# A nanobody interface with a death-on-curing family toxin

The target was a bacterial death-on-curing family toxin from a type II toxin-antitoxin system: MRLIYFTSDYAIKIHDKIIEISGGREGIKDFGNIDSPLHHIQNDDYYPTFEEKLTHLIFSFNKFHAFNDGNKRTSIAMGAFFLEVNGLEPEFDY

The starting binder was a 120-residue nanobody: EVQLLESGGGEVQPGGSLRLSCAASGFTVSDYYMSWYRQAPGKQREWVSVILPSGRTYYAESVKGRFTISRDNAKNTLYLQMSSLRAEDTAVYYCAKHPGIDDRGPYPYWGQGTLVTVKP

Structure prediction before any mutation:
């Protein structure tokens, strides 16, 4: 199954929207901390399963301070969108 | 072989301007995320700006509105136009190439840097 991965530009747009809606200090602290995890999760040698890719994505954006503010909120939103665009939403009610 | 050669650094008065250049070889600048970083004496290297293959740009808050990143695809060269320079902008400035999806080289590739000194 071929996964859909986010670009760094899309990650920045997600973050900027979160700050717009829910507040906090704008701006990128270190672009390398955006680009590196998005690049590395695409390598199946390091992250062979979707769950490992998702875990690293959320962890990296939560902990590596890519942005001045909103890192945790961004990590949660990115995890949810990564599930959604790959058709992996939970089917709880069945 | 990937090579990045920065130039254009020098001494400037506060409020002055400089244009930094980064001549690239071994790859096409417009195919990659390209950044400027800087390192002041005694400080950690910090990100300054990035230009994407699409031409979209982003800036660190400390330089937004004063610095402009650009590129000349015909010359395979990255630029940083700096204006309204302040003493805190004094640093060695580095051009950086971010990796592509299957790129196995260093992350990011760095140039040797060019020194910018803003006299107090």
């Amino acid at each position: 199954m071929r996964l859909i991965y986010f670009t760094s530009d899309y990650a920045i747009k997600i973050h900027d929207k979160i700050i717009e809606i829910s507040g906090g200090r704008e701006g990128i602290k270190d672009f390398g901390n955006i680009d590196s995890p998005l690049h590395h999760i695409q390598n199946d040698d390091y992250y062979p399963t979707f769950e490992e890719k998702l875990t690293h994505l959320i962890f990296s954006f939560n902990k590596f301070h890519a942005f001045n503010d909103g890192n945790k909120r961004t990590s949660i939103a990115m995890g949810a969108f990564f599930l959604e665009v790959n058709g992996l939403e939970p089917e709880f009610d069945y | 072989e990937v090579q990045l050669l920065e130039s254009g650094g020098g001494e400037v008065q506060p409020g002055g301007s400089l244009r930094l250049s980064c001549a690239a070889s071994g790859f096409t600048v417009s195919d990659y995320y390209m950044s400027w970083y800087r390192q002041a004496p005694g400080k950690q290297r910090e990100w300054v700006s990035v230009i994407l293959p699409s031409g979209r740009t982003y800036y660190a808050e400390s330089v937004k509105g004063r610095f402009t990143i650009s590129r000349d695809n015909a010359k395979n060269t990255l630029y940083l136009q700096m204006s309204s320079l302040r003493a805190e902008d004094t640093a060695v400035y580095y051009c950086a190439k971010h990796p592509g999806i299957d790129d196995r080289g260093p992350y990011p590739y760095w140039g040797q840097g060019t020194l910018v000194t803003v006299k107090p």

Numbering is sequential along each chain and follows no antibody scheme. All structures, and the effect of every change, were predicted rather than measured.

The target site combined helical residues (S8, D9, I12, F31, G32, D35, S36, H39, H40) with loop residues (T7, I28, K29, D30). Binder Y33, W47, V50 and H98 surrounded target F31. CDR2 faced target D9 and I12, while CDR3 lay against target H39. Each mutant was built from and compared with the reference, the best design up to that point.

## The residues around target F31

S35R replaced a CDR1 serine that grazed target F31. Predicted affinity fell steeply, and no reliable pose emerged. Arginine was probably too long and too charged for a place beside this aromatic ring.

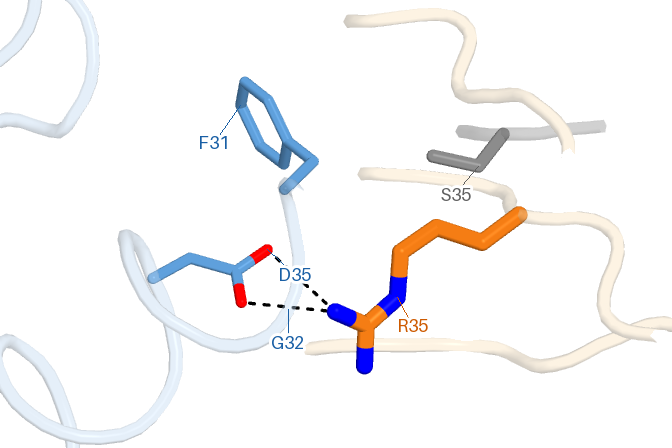
S35R near target F31, G32 and D35, with the old side chain gray, the new one orange and target residues blue. These views use one predicted model apiece and draw its polar contacts as dashes; the description keeps to bonds found in a majority of the models.

L52K and D103G altered a CDR2 leucine resting on target D9 and a CDR3 aspartate brushing target H39. The prediction placed this mutant below the reference. Its pose was uncertain, leaving no evidence that lysine paired with the nearby acid and no way to apportion the loss.

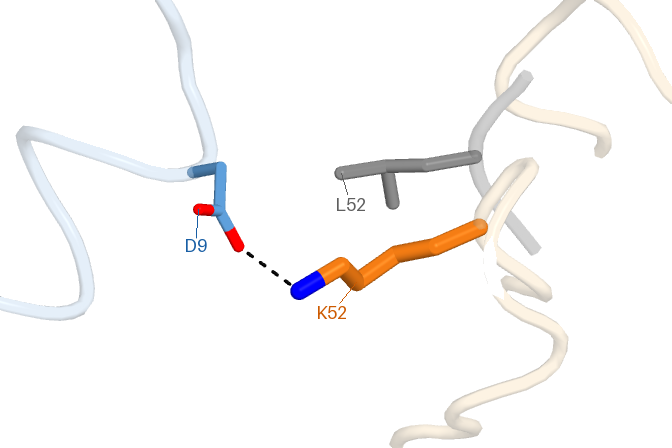
L52K beside target D9.

V50F and I101S replaced residues lying against target F31 and Q42, respectively. Much looser binding was predicted, without a dependable pose. Phenylalanine may have crowded target F31, although losing the CDR3 isoleucine could also have mattered.

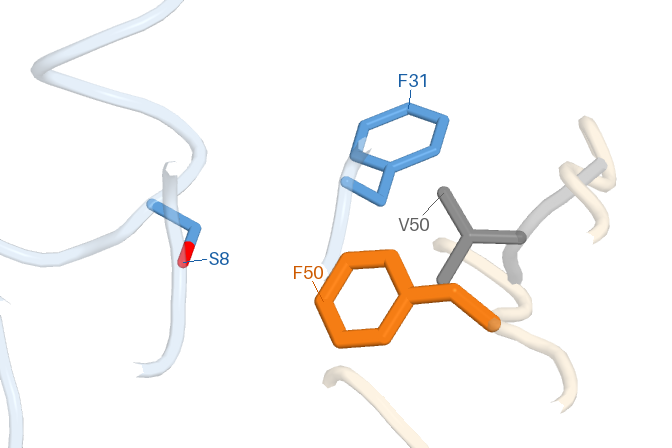
V50F with target S8 and F31.

V50D changed the same valine, while Y107F altered a CDR3 tyrosine at the edge of target H39. This mutant was modelled as a far inferior binder and could not be placed reliably. Burying a carboxylate seemed a likelier cost than removing a hydroxyl, but the changes were not separated.

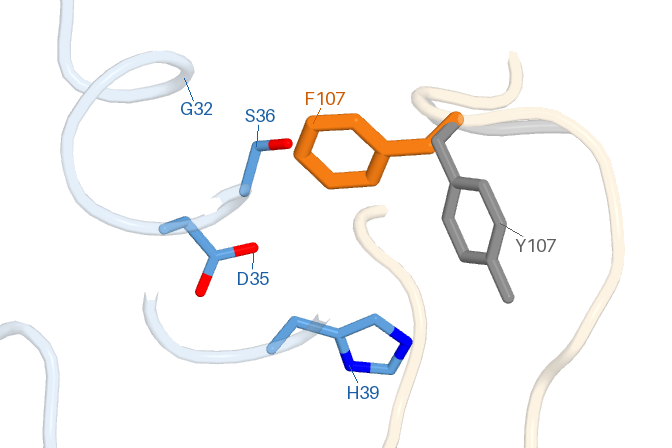
Y107F laid onto the reference pose, with target G32, D35, S36 and H39.

Y33W enlarged the CDR1 aromatic that contacted target S8 and F31. The modelled variant appeared a much weaker binder. No convincing complex formed, perhaps because the broader indole did not fit the space occupied by tyrosine.

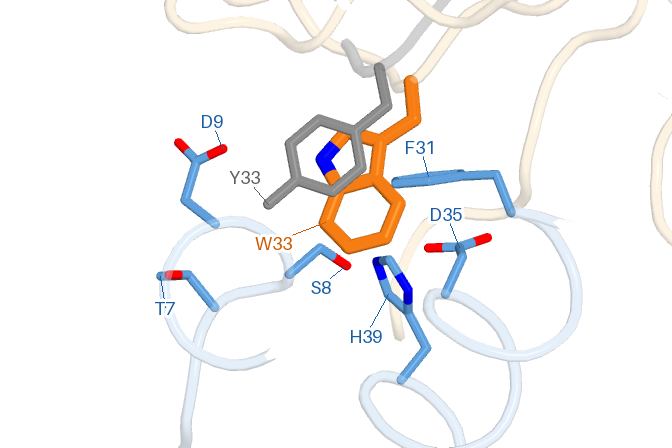
Y33W among target S8, D9, F31, D35 and H39.

V50I added one carbon to the valine against target F31. Computed affinity dropped, and the pose became uncertain. Since the side chain remained hydrophobic, the position was probably sensitive to shape. The starting design remained the reference.

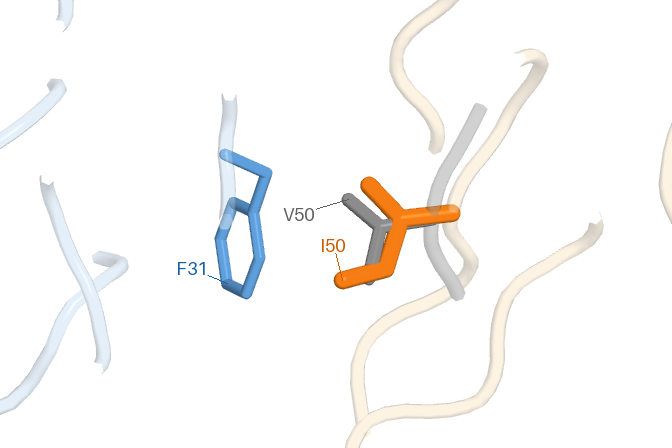
V50I beside target F31.

## CDR2 and CDR3, toward target D9 and H39

R56K replaced a CDR2 arginine close to the likewise positive target K13, and P108I replaced a CDR3 proline with no stable target contact. The prediction ranked this mutant above the reference, and both changes were carried forward. Binder K56 lightly touched target D9, binder I108 made no lasting contact, and binder P106 now met target H40. Reduced repulsion or an altered CDR3 conformation could have explained the gain.

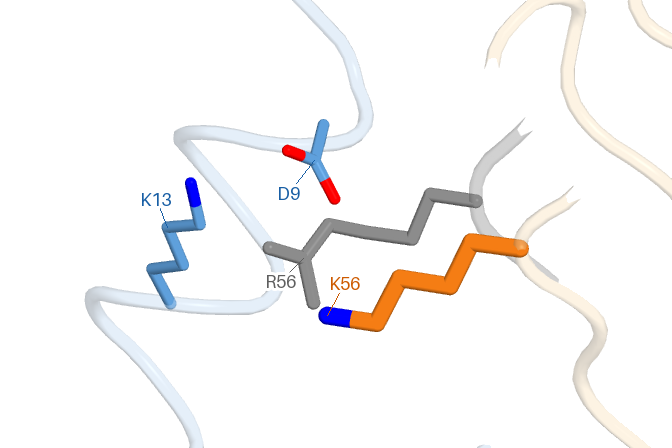
R56K with target D9 and K13.

G105P put a rigid residue in place of a CDR3 glycine that skimmed target H39. Predicted binding held roughly steady, and the change was not kept. The new proline had no persistent contact, while binder P106 shifted from target H40 to H39, suggesting some tolerance in this loop.

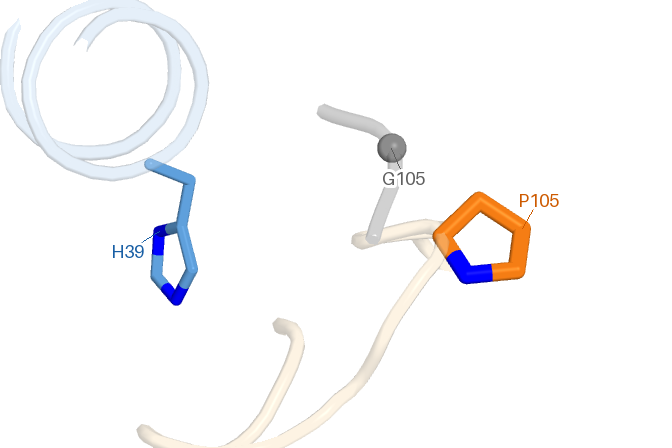
G105P near target H39.

V50K and G105A changed the valine on target F31 and the same glycine near target H39. Together they gave a far poorer predicted binder with no trustworthy pose. Because position 105 had tolerated proline, a charge in the hydrophobic surroundings of position 50 was the likelier cause.

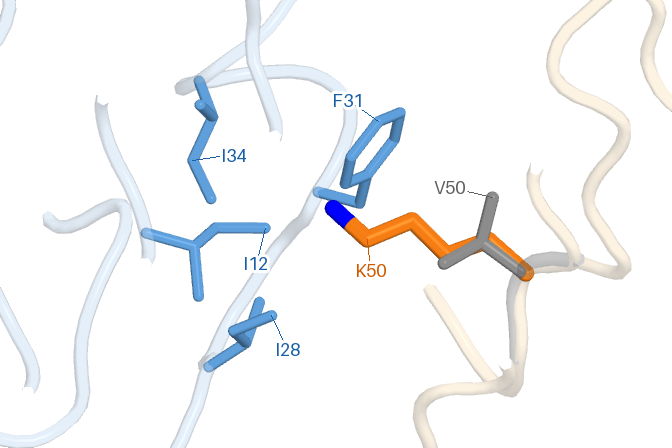
V50K laid onto the reference pose, with target I12, I28, F31 and I34.

Y58D removed a CDR2 tyrosine that hydrogen-bonded to target D9 and covered target I12 and I28, while G105E replaced the glycine by target H39. The variant looked much weaker in the model, and its placement was unresolved. Lost aromatic packing and repulsion from target D9 were plausible causes, though the glutamate may have contributed.

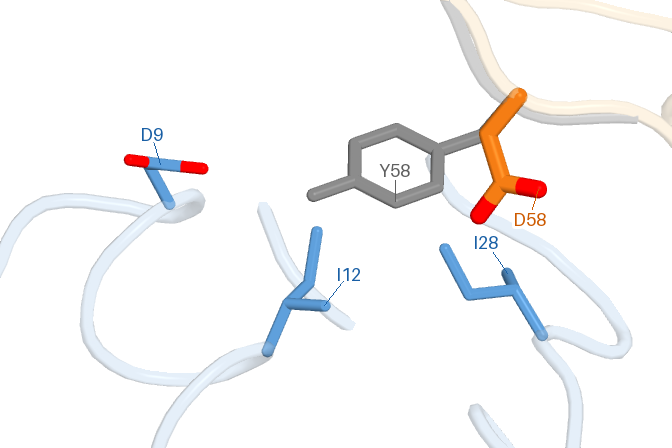
Y58D laid onto the reference pose, with target D9, I12 and I28.

K56N and P99Y replaced the lysine grazing target D9 and a CDR3 proline resting on target H39. Expected affinity declined. Binder N56 hydrogen-bonded to target D9, but binder Y99 only brushed target D35 and H39. The new bond apparently did not offset the lost packing or positive charge.

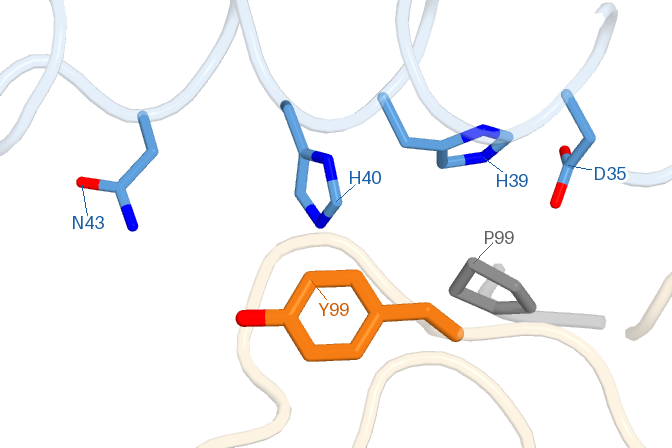
P99Y with target D35, H39, H40 and N43.

P99K changed that proline again, alongside R104N at a CDR3 arginine in marginal contact with target H39 and N43. The computed ranking put this mutant above the reference, which it replaced. Binder K99 lay against target H39 and added a backbone hydrogen bond to it, while binder N104 made no steady contact. Unlike proline, lysine has a backbone NH and more freedom to orient, which may have helped, although neither change was tested alone.

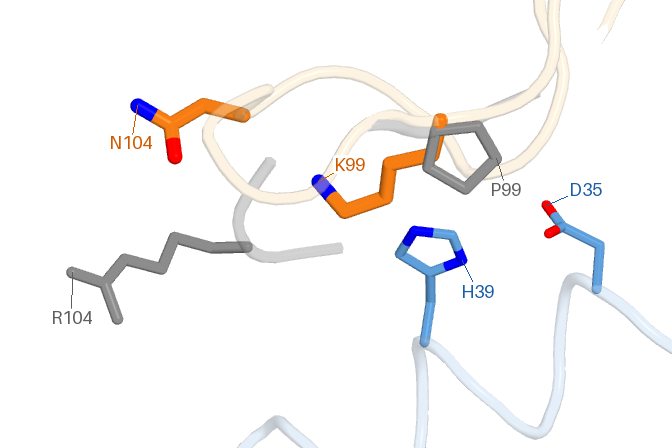
P99K and R104N with target D35 and H39.

## The hydrophobic patch of target I12, I28 and F31

S35I put a branched hydrophobic residue in place of the serine bordering target F31. Far looser binding was predicted, and no pose was well defined. Taken with S35R, this suggested that binder position 35 had little spare room, whatever the polarity.

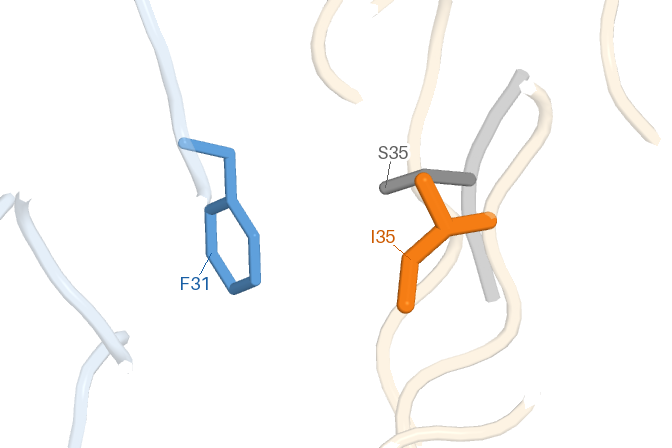
S35I beside target F31.

S35T and V50M enlarged both the serine bordering target F31 and the valine pressed against it. The result was a markedly inferior binder in the prediction. Both new residues kept those contacts, but binder Y58 lost its hydrogen bond to target D9. Crowding was possible, though the contacts alone did not explain so large a loss.

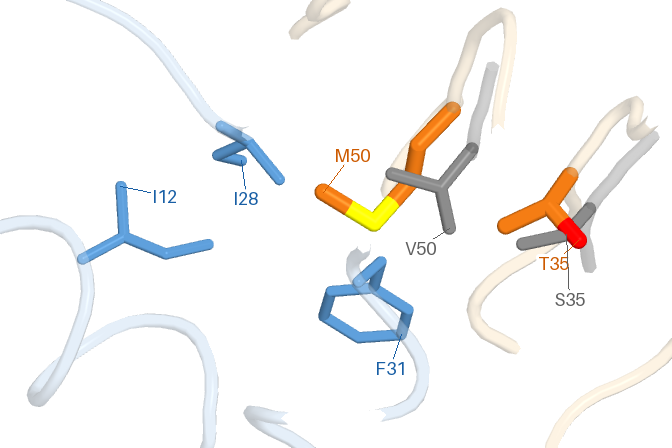
S35T and V50M with target I12, I28 and F31.

V50L exchanged the valine on target F31 for leucine. The modelled variant appeared to bind more strongly and became the reference. Binder L50 still contacted target F31, and the bond from binder Y58 to target D9 again disappeared, so it was apparently dispensable. Leucine branches farther from the backbone than isoleucine, which may have accommodated the extra carbon better.

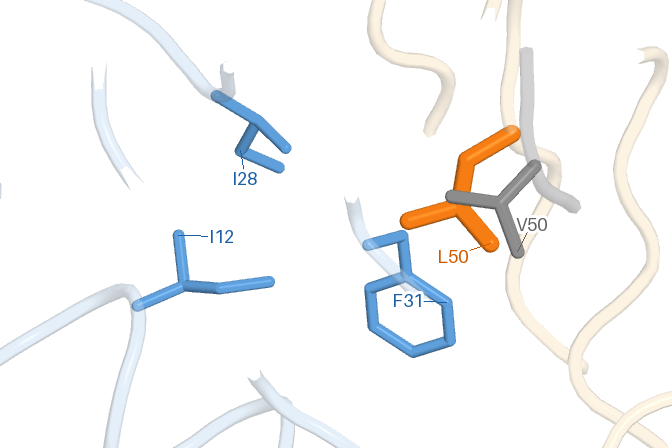
V50L with target I12, I28 and F31.

L50V restored valine against target F31, while L52F replaced the leucine on target D9. Predicted affinity rose, and both changes were kept. Binder V50 stayed on target F31, and binder F52 spanned target D9, I12 and F31. Binder K56 formed a salt bridge with target D9, while binder Y33 gained contact with target D35 and lost a hydrogen bond to the target D9 backbone. The ring probably extended the hydrophobic cover, perhaps with valine making room, but their effects were not separated.

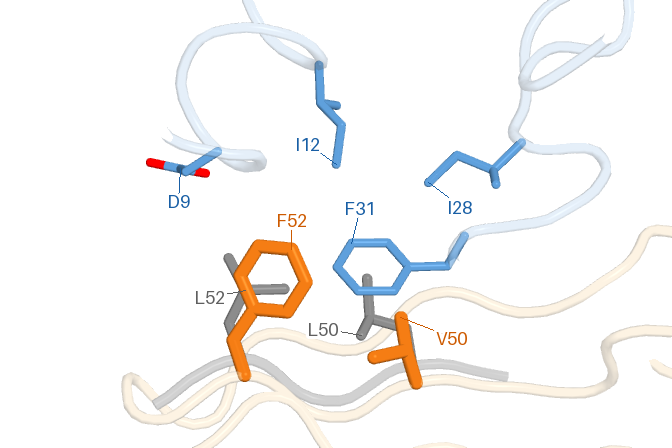
L50V and L52F with target D9, I12, I28 and F31.

## The interface as a whole

The best design carried L52F, R56K, P99K, R104N and P108I. It had a confidently modelled interface and was predicted to bind far better than the start.

Its sequence was: EVQLLESGGGEVQPGGSLRLSCAASGFTVSDYYMSWYRQAPGKQREWVSVIFPSGKTYYAESVKGRFTISRDNAKNTLYLQMSSLRAEDTAVYYCAKHKGIDDNGPYIYWGQGTLVTVKP

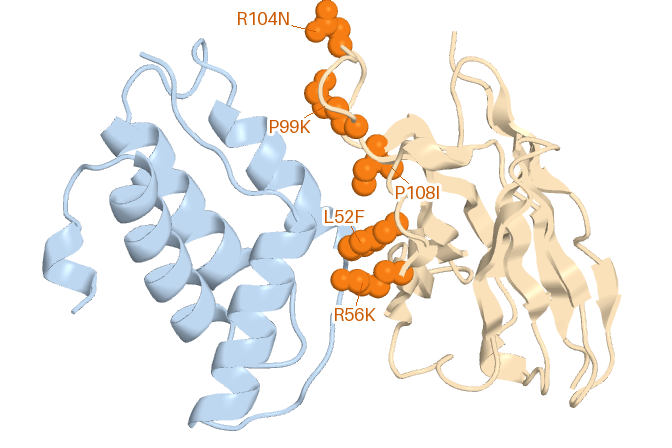
The final complex, with the target pale blue, the binder pale orange and side chains differing from the start as orange spheres.

The predictions favored an aromatic enclosure of target F31 by binder Y33, W47, F52 and H98, completed by a small serine at 35 and an aliphatic residue at 50 (leucine alongside L52, or valine alongside F52). Around this core, binder Y58 covered target I12 and I28, and framework Y37 hydrogen-bonded to target D30 and the backbone of target G32. On the flanks, the preferred design paired binder K56 with target D9, held target H39 through packing and a backbone hydrogen bond with binder K99, and set binder Y107 against target S36, H39 and H40, with a hydrogen bond to the last.

The predictions argued against larger residues at binder position 35, tryptophan at 33 and isoleucine at 50. On the less direct evidence of paired changes, they also disfavored charged residues, phenylalanine or methionine at 50, lysine at 52, aspartate at 58 and tyrosine at 99.